# Design review: a minibinder against antibiotic biosynthesis monooxygenase

The target was an antibiotic biosynthesis monooxygenase, or possibly one domain of it.

Target sequence: MAIIVTFDLPGAGQELYDAVIARVTDGRGFARFADVGDPGLVSHAAGPVDGGFRVTEVWESAEALEAHAKTFGPILADLGHADLQPTIIPAHNVVVR

Starting minibinder, 63 residues: MKLEEALRAYREEAGLSDDEFERFASRSRRGVRQDGLNPDGELTEDELAIVIFIFYFAALALK

A model of the two together, with the target as the first chain:
Amino acid sequence: MAIIVTFDLPGAGQELYDAVIARVTDGRGFARFADVGDPGLVSHAAGPVDGGFRVTEVWESAEALEAHAKTFGPILADLGHADLQPTIIPAHNVVVR
Amino acid sequence: MKLEEALRAYREEAGLSDDEFERFASRSRRGVRQDGLNPDGELTEDELAIVIFIFYFAALALK
Repeated sequence: MAIIVTFDLPGAGQELYDAVIARVTDGRGFARFADVGDPGLVSHAAGPVDGGFRVTEVWESAEALEAHAKTFGPILADLGHADLQPTIIPAHNVVVR
Repeated sequence: MKLEEALRAYREEAGLSDDEFERFASRSRRGVRQDGLNPDGELTEDELAIVIFIFYFAALALK
């Protein structure tokens, strides 16, 4: 079952986002799916919101997302954001180019 | 399986102390409610997968 996950990064959330991406990609950046390399990622979008920075992803399954989270979870903890709580809902419909 | 059964199973496998489990369970229950799951109902296989992901972040917060 595909899922939609949202991370709302508070405050200077873009700096946190950029720091996580830099560590996950070993400084290469995230411009293509292969830069992250985790199977099951369907889409990724991130941008500013009032009071923070929002990351929205679609994954093929919660299991695939959990496997990926083992990569970025320790990074969040190192950066002082181990208390982050994402929101997850079933993806009723997924359409991408 | 119900959420409280899943919480107890996690506590036993991970060897959480009483204090660790109280914090873990509190955060896990909050996440379940936030995502619109029924904390008192039987979890489907798909809902359990979501709950296991919620548990990952609740455990991360213990560190």

The site combined a helical stretch of the target, including E63, E66, A69, F72 and G73, with the loop from A82 to P86 and the strand that follows. The starting binder laid its third helix across this surface, while its second helix reached target D83, T87 and I88.

All structures were computed, and every change in binding reflects a model's assessment of the interface, not a measurement. Each round made replacements in the parent, the best binder up to that point.

## Round 1: D35H and A61L

Binder D35 lay against target T87 and I88, hydrogen bonding to the I88 backbone, while binder A61 grazed target A82 and D83. The D35H/A61L variant showed reduced predicted binding, and the parent was kept. The variant could not be placed reliably, so no contacts explain the loss.

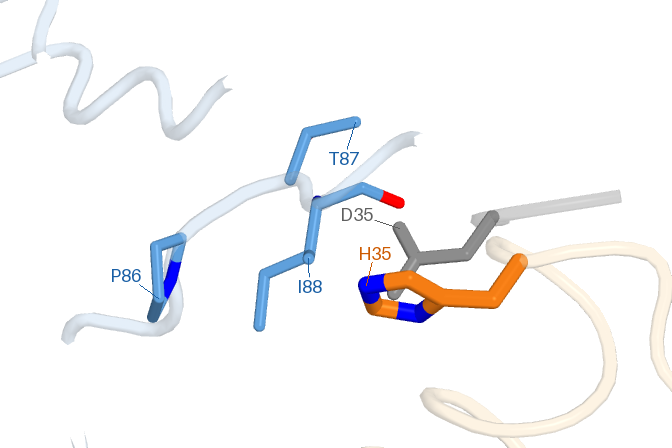
D35H beside target P86, T87 and I88, with the old side chain gray, the new one orange and target residues blue. Dashes in these pictures mark polar contacts in a single prediction; the description keeps to bonds found in a majority of the models.

## Round 2: I54E and A61L

A61L was next paired with I54E, at a position just reaching target I88. Together they probably impaired binding severely, according to the model, and were dropped. No dependable pose emerged. A charge beside the hydrophobic I88 may have been costly, but its effect cannot be separated from that of A61L.

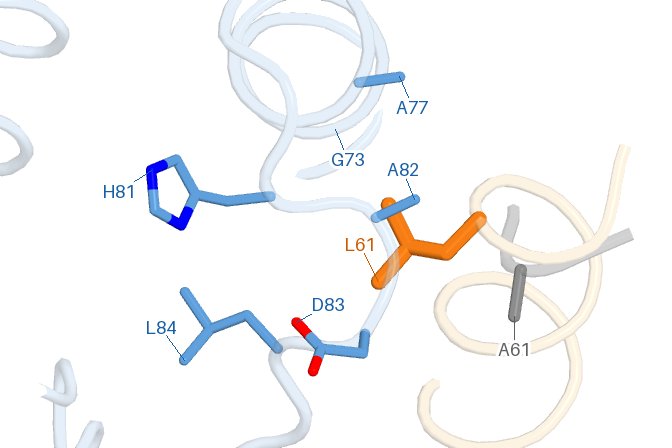
A61L with target G73, A77, A82 and D83.

## Round 3: R27M and Y56F

Binder R27 touched target D83 and hydrogen bonded to its backbone. Binder Y56 bonded to the backbone of target A69 and rested on A69, K70 and G73. The R27M/Y56F variant was predicted to be a far worse binder than the parent, which stayed. Its placement was uncertain, but neither new side chain can donate those hydrogen bonds, a plausible cause.

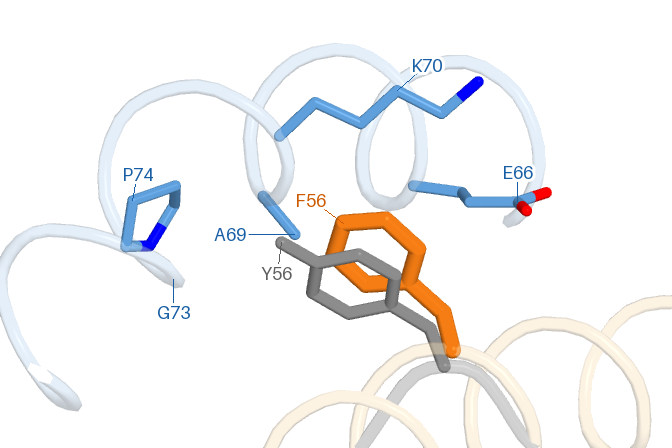
Y56F, laid onto the earlier design's pose, with target A69, K70 and G73.

## Round 4: D35A and F53G

D35A removed the binder group that bonded to target I88, and F53G removed a ring lying on target L65, E66, P86 and I88. Much tighter binding was computed for this variant, which became the parent.

Both new residues made only light contact. Elsewhere, binder R30 gained a hydrogen bond to target Q85, and binder F57 gained packing against target F7 and A69. Shedding bulk may have let the helices seat better, although neither replacement was tested alone.

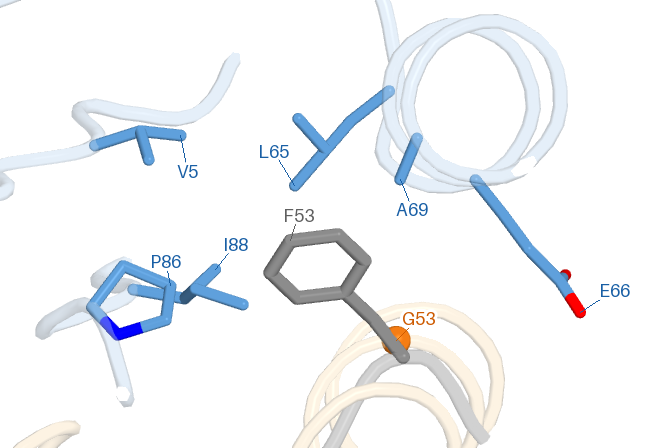
F53G with target L65, E66, P86 and I88.

## Round 5: R27M and I54Q

Binder R27 now hydrogen bonded to both target D83 and Q85, and binder I54 skimmed target Q85 and I88. Adding R27M and I54Q was expected to make binding much weaker, so the parent stood. Q54 packed against target I88, but M27 only brushed Q85, and binder R30 lost its bond there too. The loss of polar links to the target loop likely outweighed the added packing.

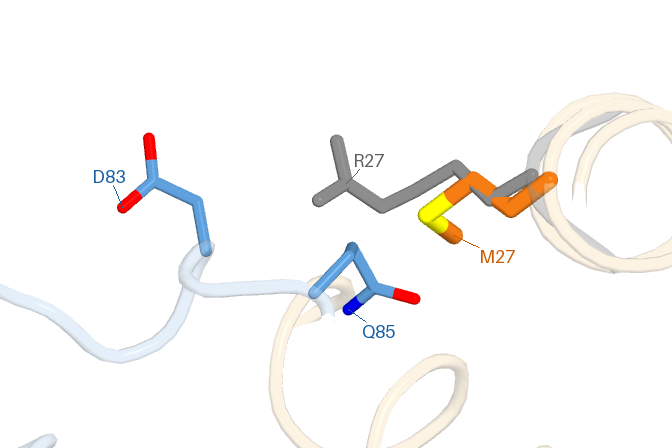
R27M with target D83 and Q85.

## Round 6: I52A and K63Q

Binder I52 made marginal contact with target E66, and the terminal K63 had no stable partner. Set against the parent, the I52A/K63Q variant had superior predicted binding and was carried forward. A52 still only grazed E66, Q63 just reached target A77, and binder F57 lost its packing on target I88. These contacts do not account for the gain.

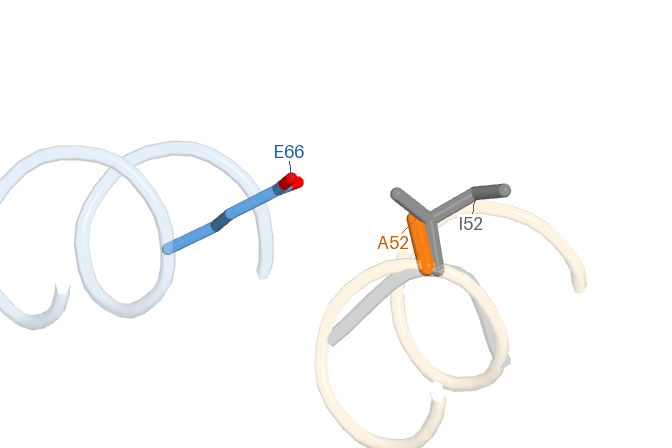
I52A with target E66.

## Round 7: L60Y and Q63I

Binder L60 sat on target G73 and A82, and binder Q63 lightly touched target A77. The L60Y/Q63I variant showed greatly reduced binding in the model and was set aside.

Y60 kept the leucine's partners and added target P74, while I63 made no lasting contact. However, the backbone hydrogen bond between binder A61 and target A82 disappeared, as did some packing by binder A49 and I50. The larger ring may have displaced the helix.

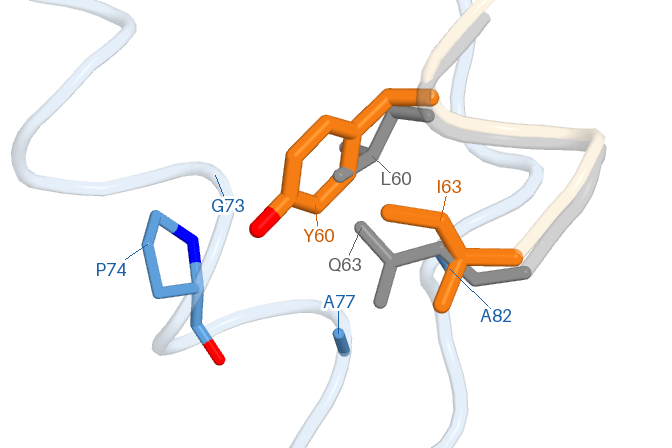
L60Y and Q63I with target G73, P74, A77 and A82.

## Round 8: R27L and L60D

R27L replaced the binder's link to target D83 and Q85, and L60D its contact with target G73 and A82. By the prediction, the pair probably impaired binding greatly, and the parent remained. L27 merely brushed Q85, D60 hardly reached A82, and binder R30 lost its hydrogen bond. Both replacements looked mismatched, putting a hydrocarbon beside polar groups and a charge beside a nonpolar patch.

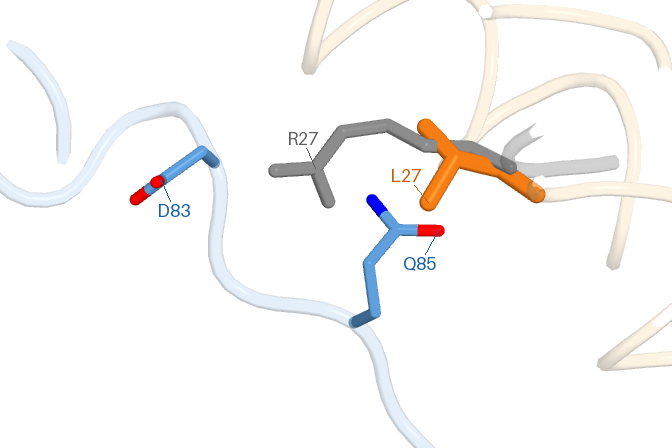
R27L with target D83 and Q85.

## Round 9: A35L and F57I

Binder A35 lay at the edge of target I88, I89 and P90, while binder F57 nestled among target F7, A69, F72 and P86. The A35L/F57I variant was modelled as a far worse binder than the parent and was not kept. It had no reliable pose. Isoleucine may have filled the aromatic pocket poorly, or leucine may have crowded the target strand.

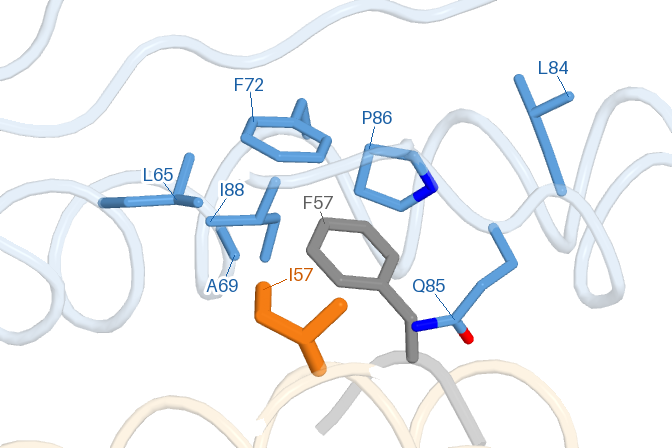
F57I with target A69, F72, P86 and I88.

## Round 10: A49G and L60Q

Binder A49 rested against target E63, and binder L60 against target G73 and A82. Much weaker binding was computed for A49G with L60Q, leaving the parent in place. Both new residues made only glancing contact, and the hydrogen bonds from binder R27 to target D83 and binder A61 to target A82 were lost. Glycine may have loosened the helix, and polar glutamine probably suited the patch less well than leucine.

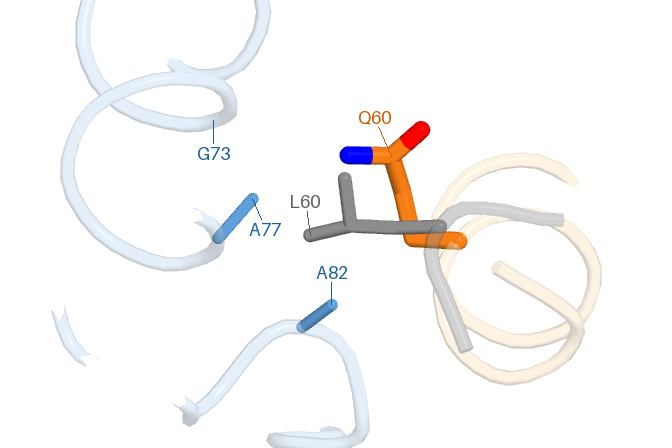
L60Q with target G73, A77 and A82.

## Round 11: R29Y and A49E

Binder R29 had no consistent target contact, whereas binder A49 touched target E63. Adding R29Y and A49E was expected to weaken binding, and neither was retained. Y29 likewise found no partner, but E49 brought its negative charge close to E63, making repulsion the likelier explanation.

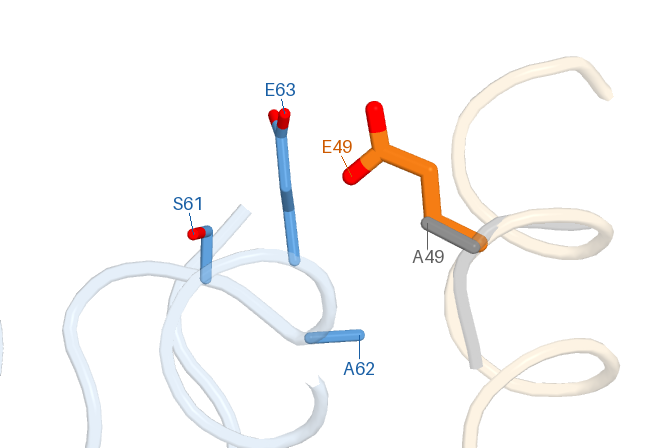
A49E with target S61, A62 and E63.

## Round 12: R27Q and L60Q

Glutamine replaced both binder R27, which bonded to target D83 and Q85, and binder L60, which covered target G73 and A82. Against the parent, the variant's predicted binding was far inferior, and it was dropped. Q27 leaned on Q85 without the arginine's hydrogen bonds, Q60 scarcely met its patch, and binder R30 and A61 lost their bonds. Polarity alone seemed insufficient at position 27, though L60Q could also explain the loss.

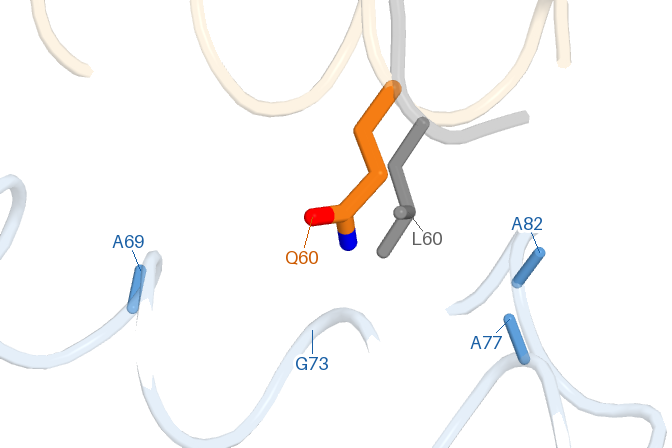
L60Q with target A69, G73, A77 and A82.

## Round 13: A49I and F57V

A49I enlarged the binder residue facing target E63, and F57V shrank the one enclosed by target F7, A69, F72 and P86. The variant showed sharply reduced predicted binding, so the parent was kept. With no trustworthy pose, an underfilled pocket is only an inference. Both new residues are also beta-branched, which tends to disfavor a helix.

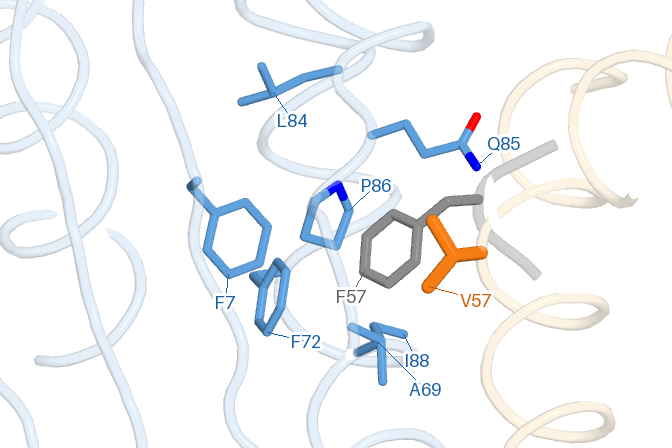
F57V with target F7, A69, F72 and P86.

## Round 14: A35S and G53A

Binder A35 grazed target I88, I89 and P90, and binder G53 grazed target E66 and I88. In the model, A35S with G53A probably improved binding, and this variant became the parent.

S35 kept the same light contacts, A53 also came within reach of target A62 and L65, and binder R27 gained packing against target D83. Alanine favors a helix more than glycine does and may have steadied it without restoring phenylalanine's bulk. The serine's share is unknown.

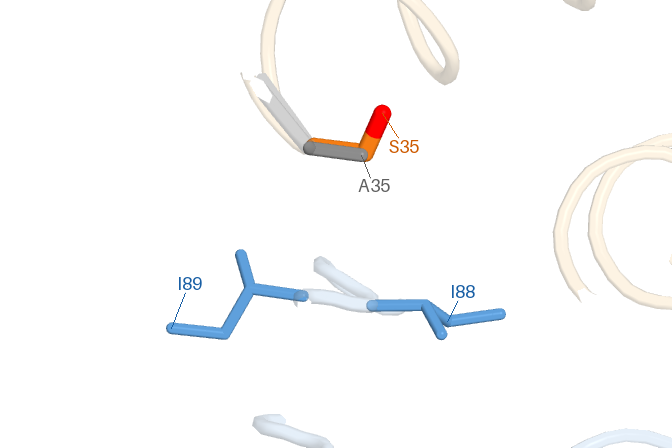
A35S with target I88 and I89.

## Round 15: R27H and F57V

R27H altered the binder's contact with target D83 and Q85, and F57V removed the ring beside target F7 and F72. The variant was predicted to be a much poorer binder than the parent and was discarded. It could not be positioned with confidence. Both side chains were plausibly too short to reach the old partners.

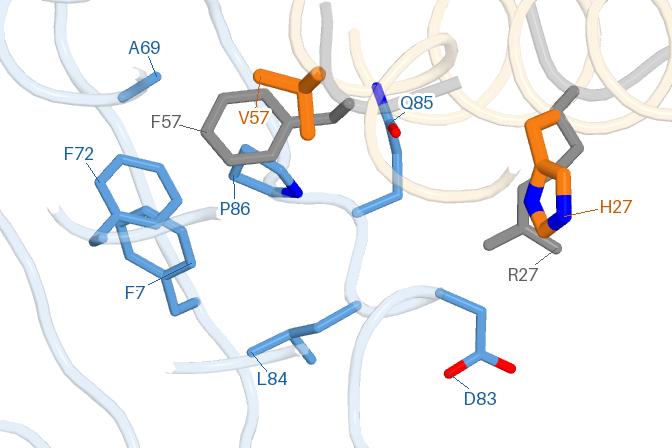
F57V and R27H with target F7, F72, D83 and Q85.

## Round 16: R27K and F57Y

R27K kept the binder's positive charge by target D83, and F57Y kept a ring among target F7, A69, F72 and P86. Far weaker binding was computed for the pair, and the parent stood.

K27 formed a salt bridge with D83 in place of the bond to its backbone, and Y57 retained the phenylalanine's partners. Such similar contacts explain little. The lost hydrogen bond or a hydroxyl in a hydrophobic pocket may have been responsible.

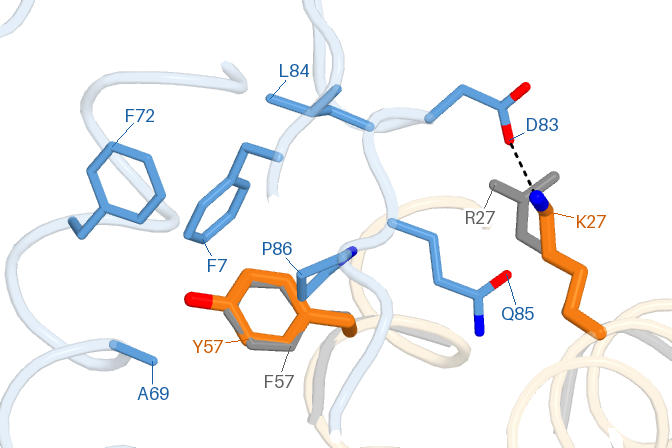
F57Y and R27K with target F7, F72, D83 and Q85.

## Round 17: F57W and A61R

Binder F57 occupied the pocket by target F7 and F72, and binder A61 shared a backbone hydrogen bond with target A82. Adding F57W and A61R was expected to make binding much weaker, and neither was adopted.

W57 reached further, to target G73 and L76, and R61 formed a salt bridge with target D83. Yet the bond to A82 was gone, and binder Y56 came off G73. The added bulk may have disturbed how the helix sat.

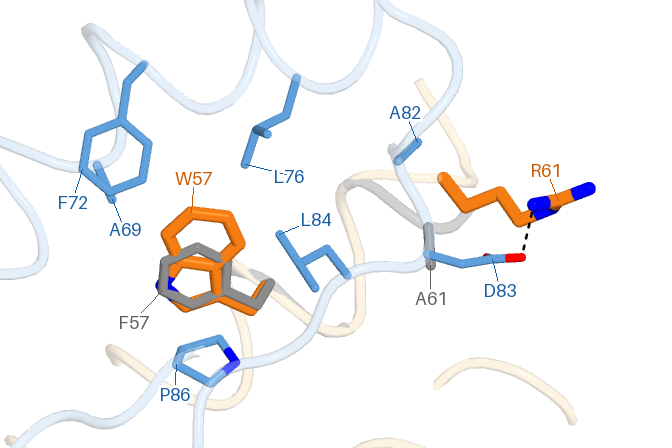
F57W and A61R with target F72, L76, A82 and D83.

## Round 18: L37V and L60V

Binder L37, in a loop, lay on target P90, and binder L60 on target G73 and A82. Compared with the parent, the L37V/L60V variant had inferior modelled binding and was not kept. V37 lost steady contact, V60 held only A82, and binder Y56 lost G73. The shorter valines apparently lacked the reach of leucine.

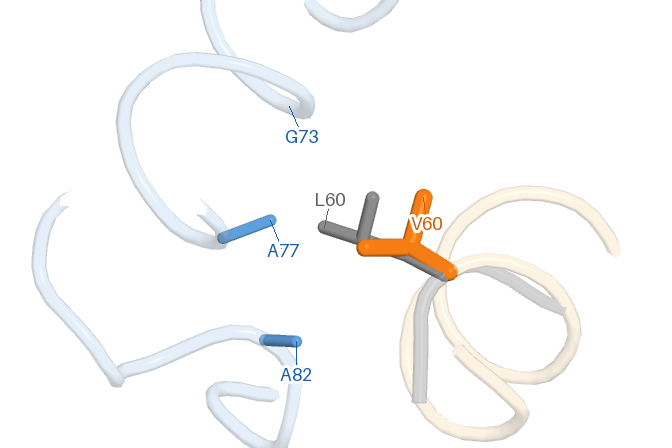
L60V with target G73, A77 and A82.

## Round 19: Y56F and L60R

Binder Y56 hydrogen bonded to the backbone of target A69 and, like binder L60, covered target G73. The Y56F/L60R variant showed reduced predicted binding, and the parent was retained.

F56 packed against target E66, A69 and K70 without that bond. R60 bonded to the G73 backbone but left target A82, which also lost its bond to binder A61. The new polar contact seemingly did not repay these losses.

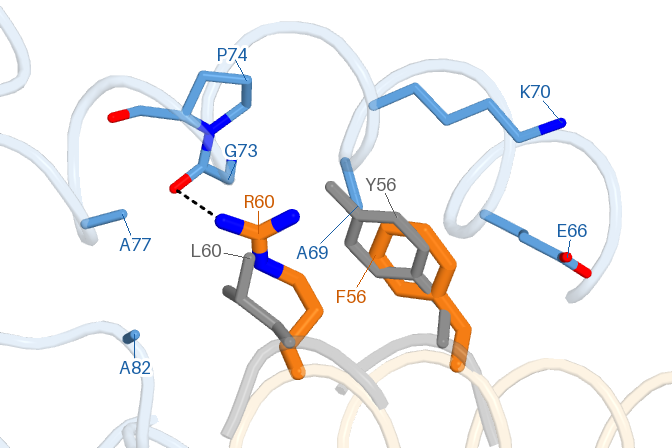
Y56F and L60R with target A69, K70, G73 and A82.

## What the target wants from a binder

The best design came from round 14. It carried D35S, I52A, F53A and K63Q relative to the start, had a confidently modelled interface, and was predicted to bind far better.

Final sequence: MKLEEALRAYREEAGLSDDEFERFASRSRRGVRQSGLNPDGELTEDELAIVAAIFYFAALALQ

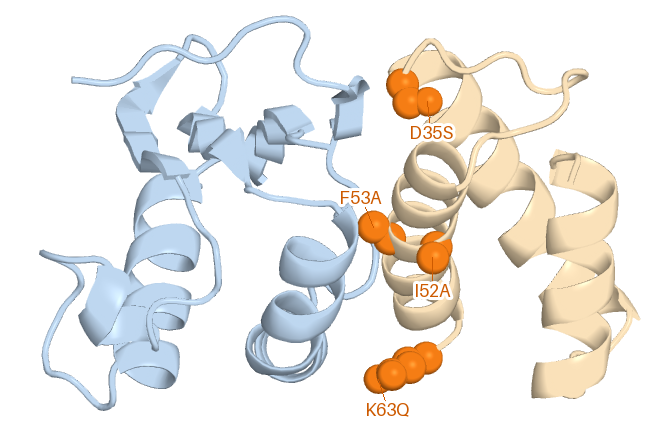
The final complex, with the target pale blue, the binder pale orange and side chains that differ from the start as orange spheres.

Because replacements came in pairs, preferences at single positions are inferences. The predictions favored a hydrophobic center made of binder F57, among target F7, A69, F72 and P86, and binder L60, on target G73 and A82. Beside them, binder Y56 supplied both a ring and a hydrogen bond to the target A69 backbone. Binder R27, R30 and the A61 backbone held the target loop at D83, Q85 and A82. Binder L37, D46 and I50 extended the packing toward target M1, I3, I88 and P90, though D46 and I50 were never varied.

Around these anchors, the predictions favored small side chains: serine or alanine at binder position 35, and alanine at 49, 52, 53 and 61. They disfavored a negative charge facing target E63 and every variant that replaced binder R27, Y56, F57 or L60, even conservatively. Bulkier residues and new salt bridges brought no predicted benefit when hydrogen bonds to the target loop's backbone were lost in exchange.